# Side-chain swaps in a minibinder against a DUF2584 protein

The target is a DUF2584 domain-containing protein from Bacillaceae.

Target sequence: MPMTMQANLVTTGREKRLEGNVFEVSLDGYMLFILDHPVPVQKKENSSPVGKAVIKELTWKEDTTHLVYELIDLHSVN

Starting binder sequence: SILAAQFYALVDEMAAVLDEAYQDPGGSPDRMLRGLKRIIRKLRRLLRKAKKVDAYLAKMIKRLIKTFETMVEFVENGDKGSKTVNAASDND

Modelled complex:
């Protein structure tokens, strides 16, 4: 079964706020991210990052990856 | 630091192992599992060195090892059910 490791978190606009700066997103396929370490986060594959995600929880099930992450380092970048 | 560079090189090596398996989705997971386990062994050796000189790096290596071991278990179980890795919990 295929798994991929991503340098950036691409949310495809499907992220939902849980509380404060904590978000969740479900992504298709099994993906691996470094936990508790900032990774660039962006809405679309070819978009500029909007900040960094510090991933706190990662769940694999039913060919999806569910992430809970804290959004930090929010900058208007071009 | 030489140790941090080695850590990121192992992360890149892991990404390559996963990418190779992704390019052959009908293939057996055996090659991917061997690659993952090899990299985990390298990470454990690196962890021993990092514990002596760089507590932050040692913490990052420990968390990555836990994540990779959980992934190996998930693949070996044929992705049945679910598996969760939680950075905020100290119960790994």
């Amino acid at each position: 079964m295929p798994m991929t490791m991503q340098a950036n978190l691409v949310t495809t606009g499907r992220e939902k706020r849980l509380e404060g700066n904590v978000f969740e997103v479900s992504l298709d396929g099994y993906m691996l991210f470094i936990l508790d370490h900032p990774v660039p986060v962006q809405k679309k594959e070819n978009s500029s990052p909007v900040g960094k995600a510090v991933i706190k929880e990662l769940t694999w099930k039913e060919d999806t990856t569910h992430l809970v992450y804290e959004l930090i380092d929010l900058h208007s970048v071009n | 630091s030489i140790l941090a560079a080695q850590f990121y090189a192992l992360v890149d090596e892991m990404a390559a192992v996963l990418d190779e398996a992704y390019q052959d989705p009908g293939g057996s997971p055996d090659r991917m599992l061997r690659g993952l386990k090899r990299i985990i062994r390298k990470l454990r050796r690196l962890l021993r060195k990092a514990k002596k000189v760089d507590a932050y790096l040692a913490k990052m290596i420990k968390r990555l090892i836990k994540t990779f071991e959980t992934m190996v278990e998930f693949v070996e179980n044929g992705d049945k059910g679910s598996k969760t890795v939680n950075a905020a919990s100290d119960n790994d």

Every structure and binding effect described here is predicted by computer, and none is measured in a laboratory.

## 1. Arginine 63 to asparagine

Arg63, in the binder's third helix, lies against the target's Asp36 and forms a salt bridge with it. What is your call on asparagine here: keep, cut, or indifferent?

Result: Keep; predicted binding improves. Asn63 gives up the salt bridge and settles against target Leu35. Elsewhere, binder Tyr56 gains a hydrogen bond to target His37, and binder Thr67 meets target Trp60. The shorter side chain may let the helix seat more closely. This variant becomes the parent, the best design so far and the base for further swaps.

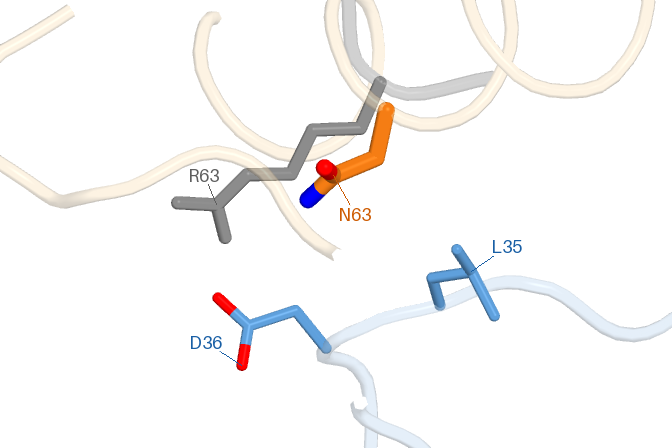
Arginine 63 to asparagine beside target Leu35 and Asp36, with the old side chain gray, the new one orange and target residues blue. Here and below, any dashes link polar atoms that lie close in one sampled model; the discussion ignores those that don't recur across predictions.

## 2. Phenylalanine 74 to threonine

Phe74, further along the binder's third helix, nestles among target Met1, Met3, Tyr30 and Trp60. Suppose someone swaps in threonine. Would that be an upgrade?

Result: No, a predicted downgrade, and the parent stands. Thr74 reaches only Met1, which binder Val75 and Asp79 no longer touch, although binder Asn63 gains a hydrogen bond to the backbone of target Leu35. A small polar side chain probably cannot cover this greasy, aromatic patch as a ring does.

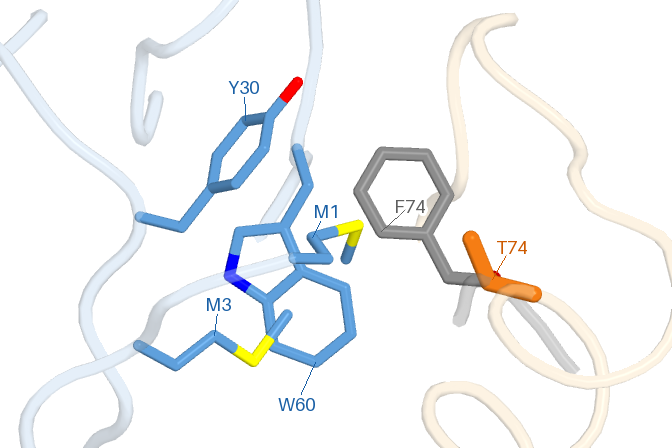
Phenylalanine 74 to threonine, with target Met1, Met3, Tyr30 and Trp60.

## 3. Lysine 59 to methionine and glycine 78 to serine

Lys59, in the binder's third helix, forms a salt bridge with target Asp36. Gly78, in the following loop, has no lasting contact with the target. Would you expect this double swap to bind more weakly than the parent, or more strongly?

Result: More weakly, by prediction, so neither swap is kept. Met59 only grazes Asp36, and Ser78 just brushes target Met1. The cost could come from the lost charge pair, from restricting a flexible glycine, or from both.

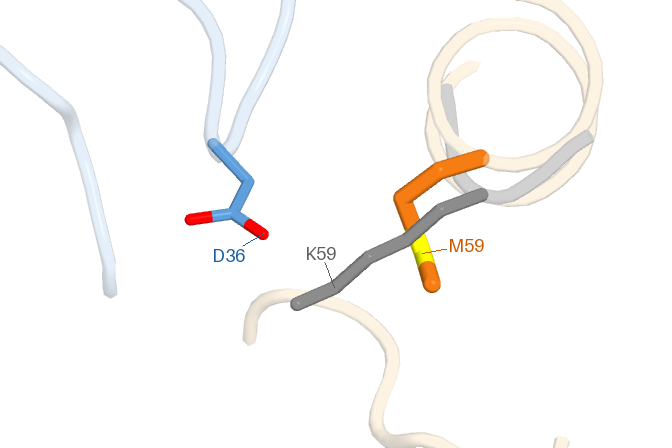
Lysine 59 to methionine, with target Asp36.

## 4. Lysine 59 to arginine

This time binder Lys59, the partner of target Asp36, changes alone. Is the arginine variant worse at binding than the parent?

Result: No, they are predicted to be comparable, and lysine stays. Arg59 forms the same salt bridge, which suggests that either long, positive side chain can serve this acidic spot.

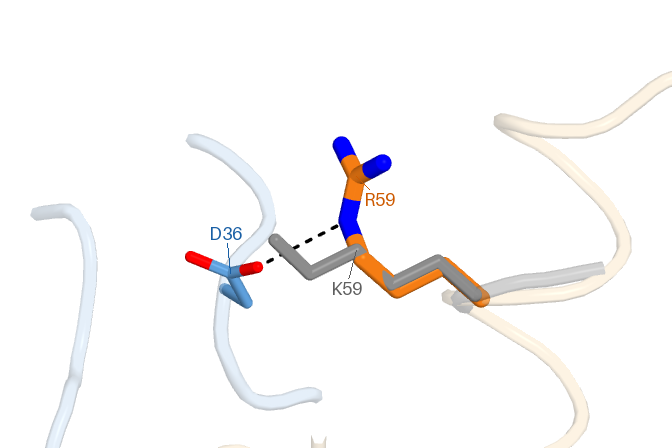
Lysine 59 to arginine, with target Asp36.

## 5. Glycine 81 to isoleucine

Gly81 sits in the loop leading into the binder's strand, in glancing contact with target Trp60, Lys61 and Glu62. Give me a call on isoleucine: keep, cut, or indifferent?

Result: Cut; modelled binding worsens. Ile81 finds no stable partner on the target, and binder Tyr22 loses touch with target Thr4. Glycine allows backbone angles that a branched residue resists, so the loop may need that freedom to turn into the strand.

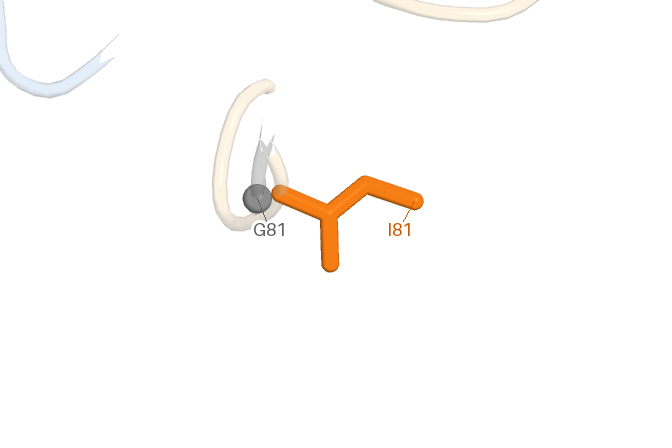
Glycine 81 to isoleucine, with no target residue near enough to be drawn.

## 6. Threonine 67 to isoleucine

Thr67, in the binder's third helix, rests against target Leu32 and Trp60. Suppose isoleucine takes its place. Is that an upgrade?

Result: No, the prediction is more of a wash, and threonine stays. Ile67 holds the same contacts and adds target Leu35. A greasier side chain looks well matched to these neighbours, but an added contact need not bring a net gain.

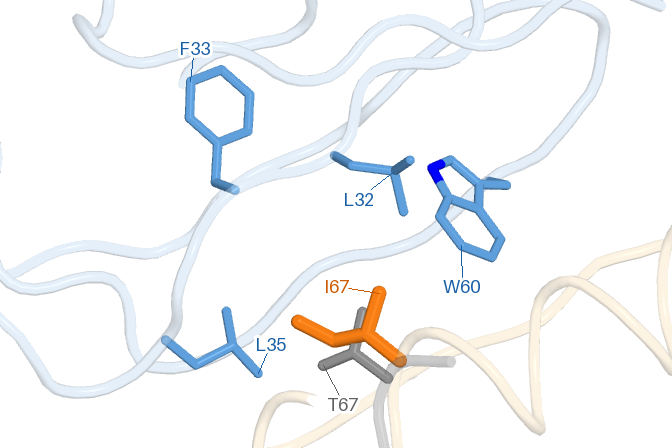
Threonine 67 to isoleucine, with target Leu32, Phe33, Leu35 and Trp60.

## 7. Phenylalanine 74 to arginine

Return to binder Phe74 and its target neighbours Met1, Met3, Tyr30 and Trp60. Would arginine here make binding weaker than the parent's, or stronger?

Result: Weaker, the prediction says, so phenylalanine remains. Arg74 has no settled contact with the target, and the binder shifts position. Binder Tyr8 now meets target Met5, and binder Leu18 meets target Met3 and Trp60. Meanwhile binder Tyr22 leaves target Pro2 and Thr4, and binder Lys59 loses its salt bridge. As with threonine, the likely problem is that the hydrophobic patch loses the ring that covers it.

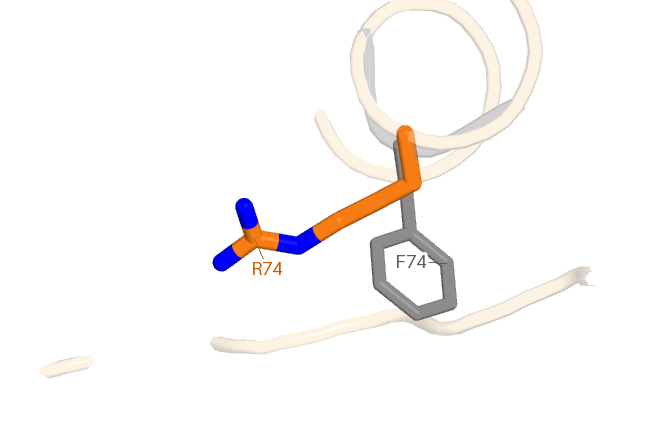
Phenylalanine 74 to arginine, with the old binder laid onto the new pose and no target residue close enough to be drawn.

## 8. Lysine 83 to asparagine

Lys83, in the binder's strand, shares a backbone-to-backbone hydrogen bond with target Trp60. Is the asparagine variant a worse binder than the parent?

Result: No, computed binding is comparable, and the parent is unchanged. Asn83 preserves that bond and adds a hydrogen bond to the Trp60 backbone. However, binder Val75 and Asp79 let go of target Met1, and binder Ser82 of target Lys61. Gains and losses may cancel around a strand pairing that either residue supports.

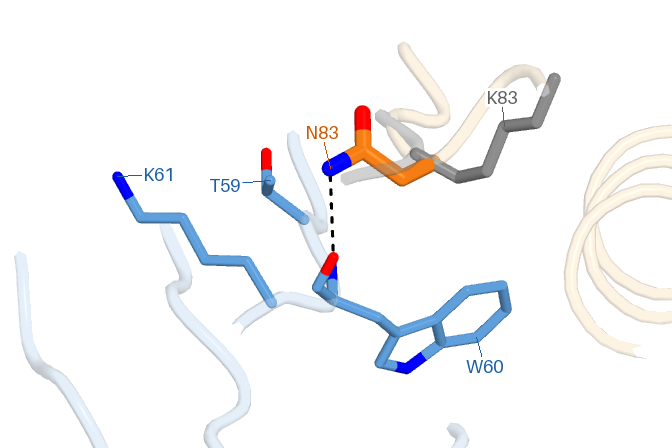
Lysine 83 to asparagine, with target Thr59, Trp60 and Lys61.

## 9. Valine 85 to tryptophan

Val85, also in the binder's strand, pairs its backbone with target Leu58 and leans on target Leu35. Your call on tryptophan: keep, cut, or indifferent?

Result: Cut; predicted binding worsens. Trp85 retains the backbone bond but trades Leu35 for side-chain contact with target Leu58 and Trp60. Binder Asn63 gains a hydrogen bond to the Leu35 backbone and binder Asn86 reaches target Glu57, yet binder Thr67 and Thr70 both lose Trp60. The bulky ring seems to crowd the binder's own helix off that residue.

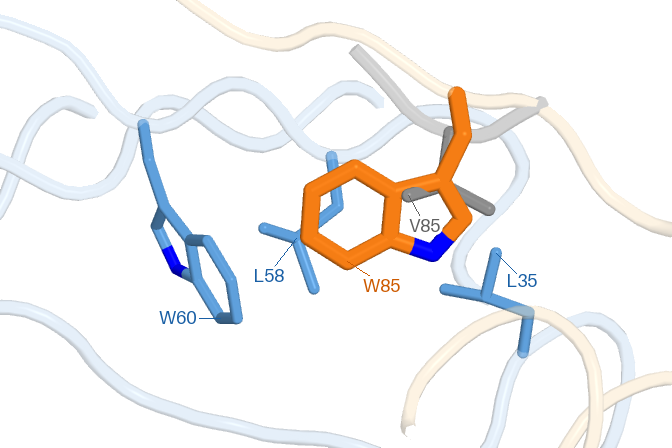
Valine 85 to tryptophan, with target Leu35, Leu58 and Trp60.

## 10. Phenylalanine 74 to valine and glycine 81 to tyrosine

Binder Phe74 lies among target Met1, Met3, Tyr30 and Trp60, while binder Gly81 skims target Trp60, Lys61 and Glu62. Suppose both swaps go in together. Would that be an upgrade?

Result: No, a downgrade in modelled binding, and both are dropped. Val74 touches only Met1, Tyr81 makes only faint contact with Tyr30 and Trp60, and binder Val75 and Asp79 lose Met1. The pattern resembles the threonine trial at position 74, hinting that size matters there as well as greasiness, but either swap could be responsible.

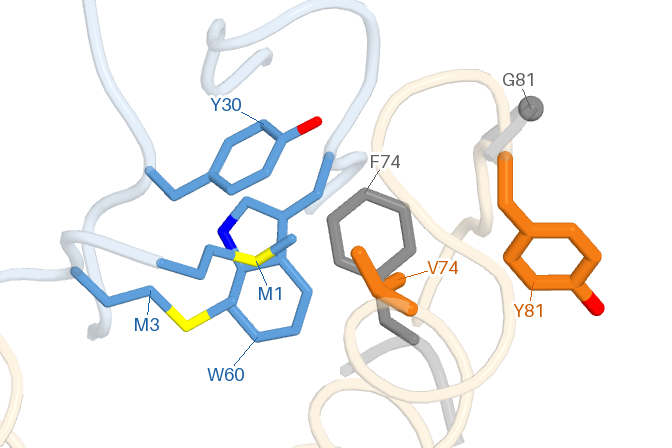
Phenylalanine 74 to valine and glycine 81 to tyrosine, with target Met1, Met3, Tyr30 and Trp60.

## 11. Tyrosine 8 to valine

Tyr8, in the binder's first helix, lightly brushes target His37. Would the valine variant bind more weakly than the parent, or more strongly?

Result: Probably neither; the predictions are roughly equal, and tyrosine stays. Val8 makes no persistent contact with the target, so the ring's light touch apparently contributes little in this parent.

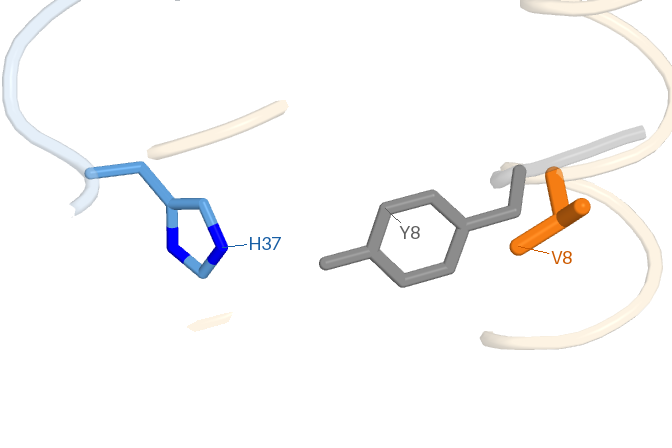
Tyrosine 8 to valine, with target His37.

## 12. Glycine 78 to isoleucine

Gly78, in the loop after the binder's third helix, has no regular partner on the target. Is the isoleucine variant worse at binding than the parent?

Result: Yes, it is predicted to be worse, and glycine stays. Ile78 scarcely reaches target Met1, while binder Asp79 loses its contact there. This loop may depend on glycine's small size or flexibility. That would also fit trial 3, though serine is not tested alone.

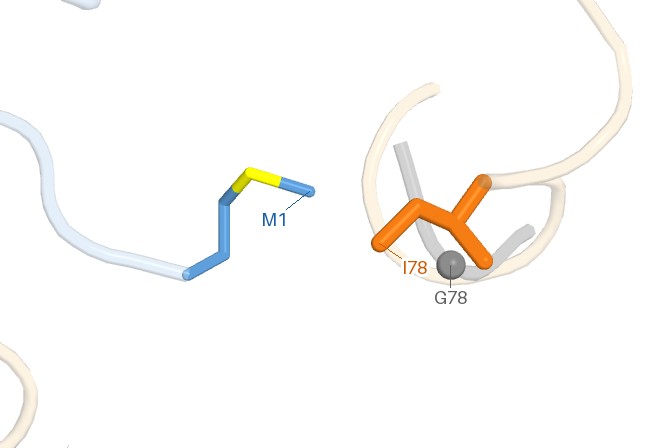
Glycine 78 to isoleucine, with target Met1.

## 13. Tyrosine 22 to asparagine

Tyr22, in the binder's first helix, lies against target Pro2 and Thr4. Make a call on asparagine: keep, cut, or indifferent?

Result: Keep; predicted binding improves greatly, and this is the new parent. Asn22 still touches Pro2, gives up Thr4 and forms a hydrogen bond to the backbone of target Met3. Binder Leu18 and Val75 also close in on Met3. The short amide probably pins this end of the target chain where the binder's hydrophobic residues can gather around it.

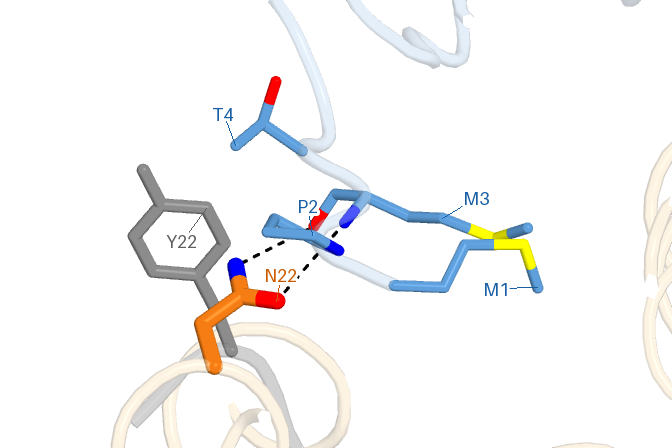
Tyrosine 22 to asparagine, with target Met1, Pro2, Met3 and Thr4.

## 14. Leucine 18 to phenylalanine

Binder Leu18, a helical turn before Asn22, contacts target Met3 and Thr4. Suppose we swap in phenylalanine. Is that an upgrade?

Result: No, computed binding comes out about even, and leucine stays. Phe18 touches target Met3, Met5 and Leu32. Binder Pro25 gains a backbone hydrogen bond with target Met1, and binder Met32 and Thr67 reach target Met3 and Leu32, respectively. Binder Phe74, however, loses Met3. The contacts do not clearly explain why these additions bring no benefit.

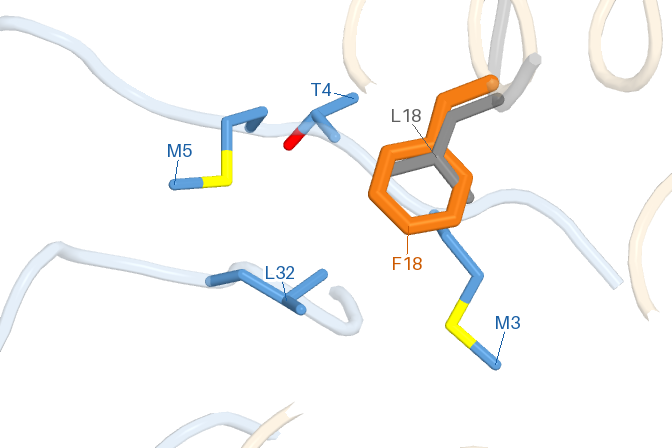
Leucine 18 to phenylalanine, with target Met3, Thr4, Met5 and Leu32.

## 15. Lysine 59 to glutamate and valine 75 to alanine

In the binder's third helix, Lys59 pairs with target Asp36, and Val75 sits against target Met1 and Met3. Would this double swap leave binding weaker than the parent's, or stronger?

Result: Far weaker, by prediction, and neither swap is kept. Glu59 loses hold of the target, Ala75 merely grazes Met1, and binder Phe74 loses Met3. A negative charge near Asp36 may be repelled, and alanine may leave a gap beside the methionines. This trial cannot divide the cost between them.

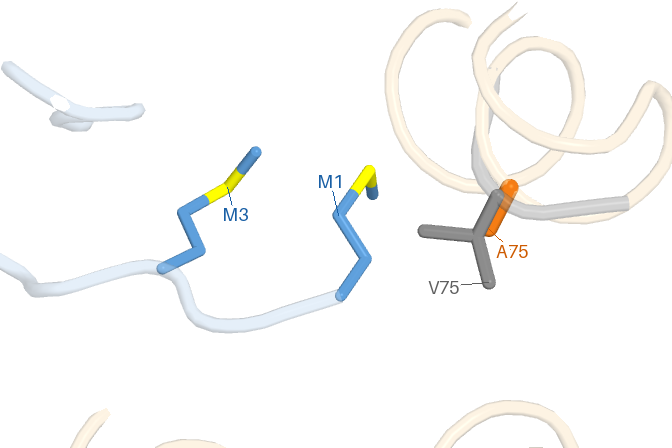
Valine 75 to alanine, with target Met1 and Met3.

## 16. Methionine 14 to valine and methionine 71 to phenylalanine

Met14, in the binder's first helix, has no sustained contact with the target. Met71, in its third, touches target Met3, Leu32 and Trp60. Is the variant with both swaps worse at binding than the parent?

Result: No, it is predicted to be better, and both swaps pass into the parent. Val14 meets target Met5, while Phe71 keeps the old contacts and adds target Tyr30. Binder Leu18 and Phe68 also reach Met5, and binder Met32 picks up Met3 as binder Phe74 and Val75 release it. The hydrophobic face seems to fit together more snugly, though neither swap can take the credit alone.

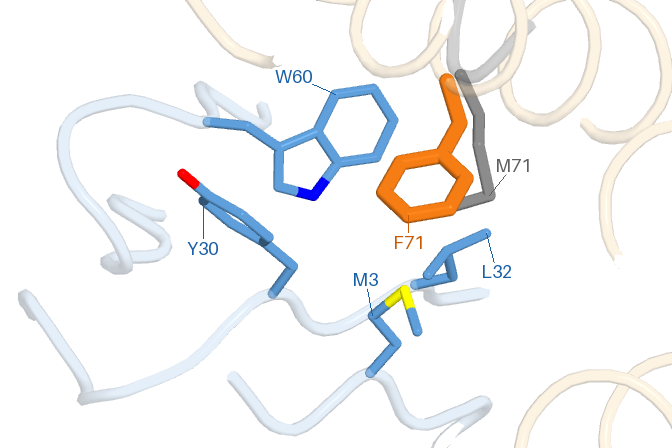
Methionine 71 to phenylalanine, with target Met3, Tyr30, Leu32 and Trp60.

## 17. Leucine 18 to valine

Leu18, in the binder's first helix, now spans target Met3, Thr4 and Met5. Would valine here bind more weakly than the parent, or more strongly?

Result: Much more weakly, the prediction says, so leucine remains. Val18 keeps Met3 and Thr4 but falls short of Met5, and binder Asn22 loses target Pro2. Valine is shorter and less at home in a helix. Since phenylalanine is tolerated here in the previous parent, the position probably needs a hydrophobic side chain with at least leucine's reach.

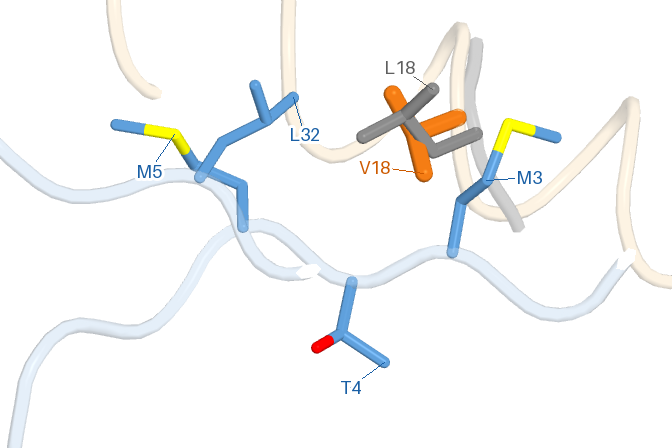
Leucine 18 to valine, with target Met3, Thr4, Met5 and Leu32.

## The best design and what this target favors

The best design comes from trial 16 and is predicted to bind far better than the start. It carries methionine 14 to valine, tyrosine 22 to asparagine, arginine 63 to asparagine and methionine 71 to phenylalanine.

Final binder sequence: SILAAQFYALVDEVAAVLDEANQDPGGSPDRMLRGLKRIIRKLRRLLRKAKKVDAYLAKMIKNLIKTFETFVEFVENGDKGSKTVNAASDND

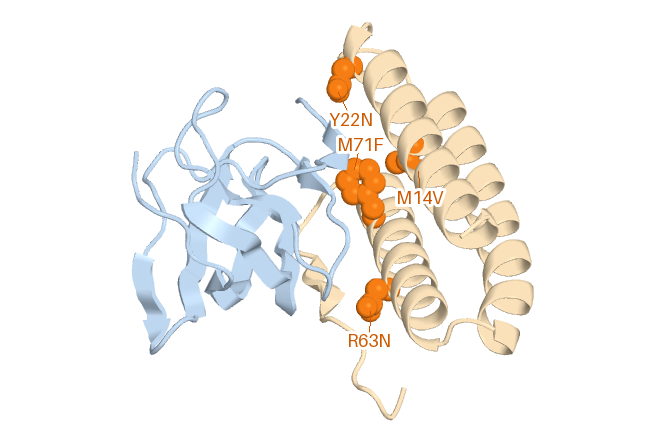
The whole final complex, with the target pale blue, the binder pale orange and the side chains that differ from the start as orange spheres.

So what does this target want? The predictions favor close hydrophobic cover for its Met3, Met5, Tyr30, Leu32 and Trp60. The binder supplies this with an aromatic ring at 74 and a leucine or similarly long nonpolar residue at 18, supported by Phe68 and by Val14 and Phe71, which are tested only together.

Around that patch, the predictions favor asparagine at binder position 22, where it bonds to the backbone of target Met3, and at 63, beside target Leu35. Lysine or arginine at binder position 59 maintains the salt bridge to target Asp36. Binder residues 83, 85 and 87 pair their backbones with target Trp60, Leu58 and Lys56, and compact valine is preferred to tryptophan at 85.

The predictions argue against a small or charged residue at binder position 74, shortening 18 to valine, and putting isoleucine in place of the loop glycines at 78 and 81. They also strongly disfavor reversing the charge at 59 while trimming Val75 to alanine.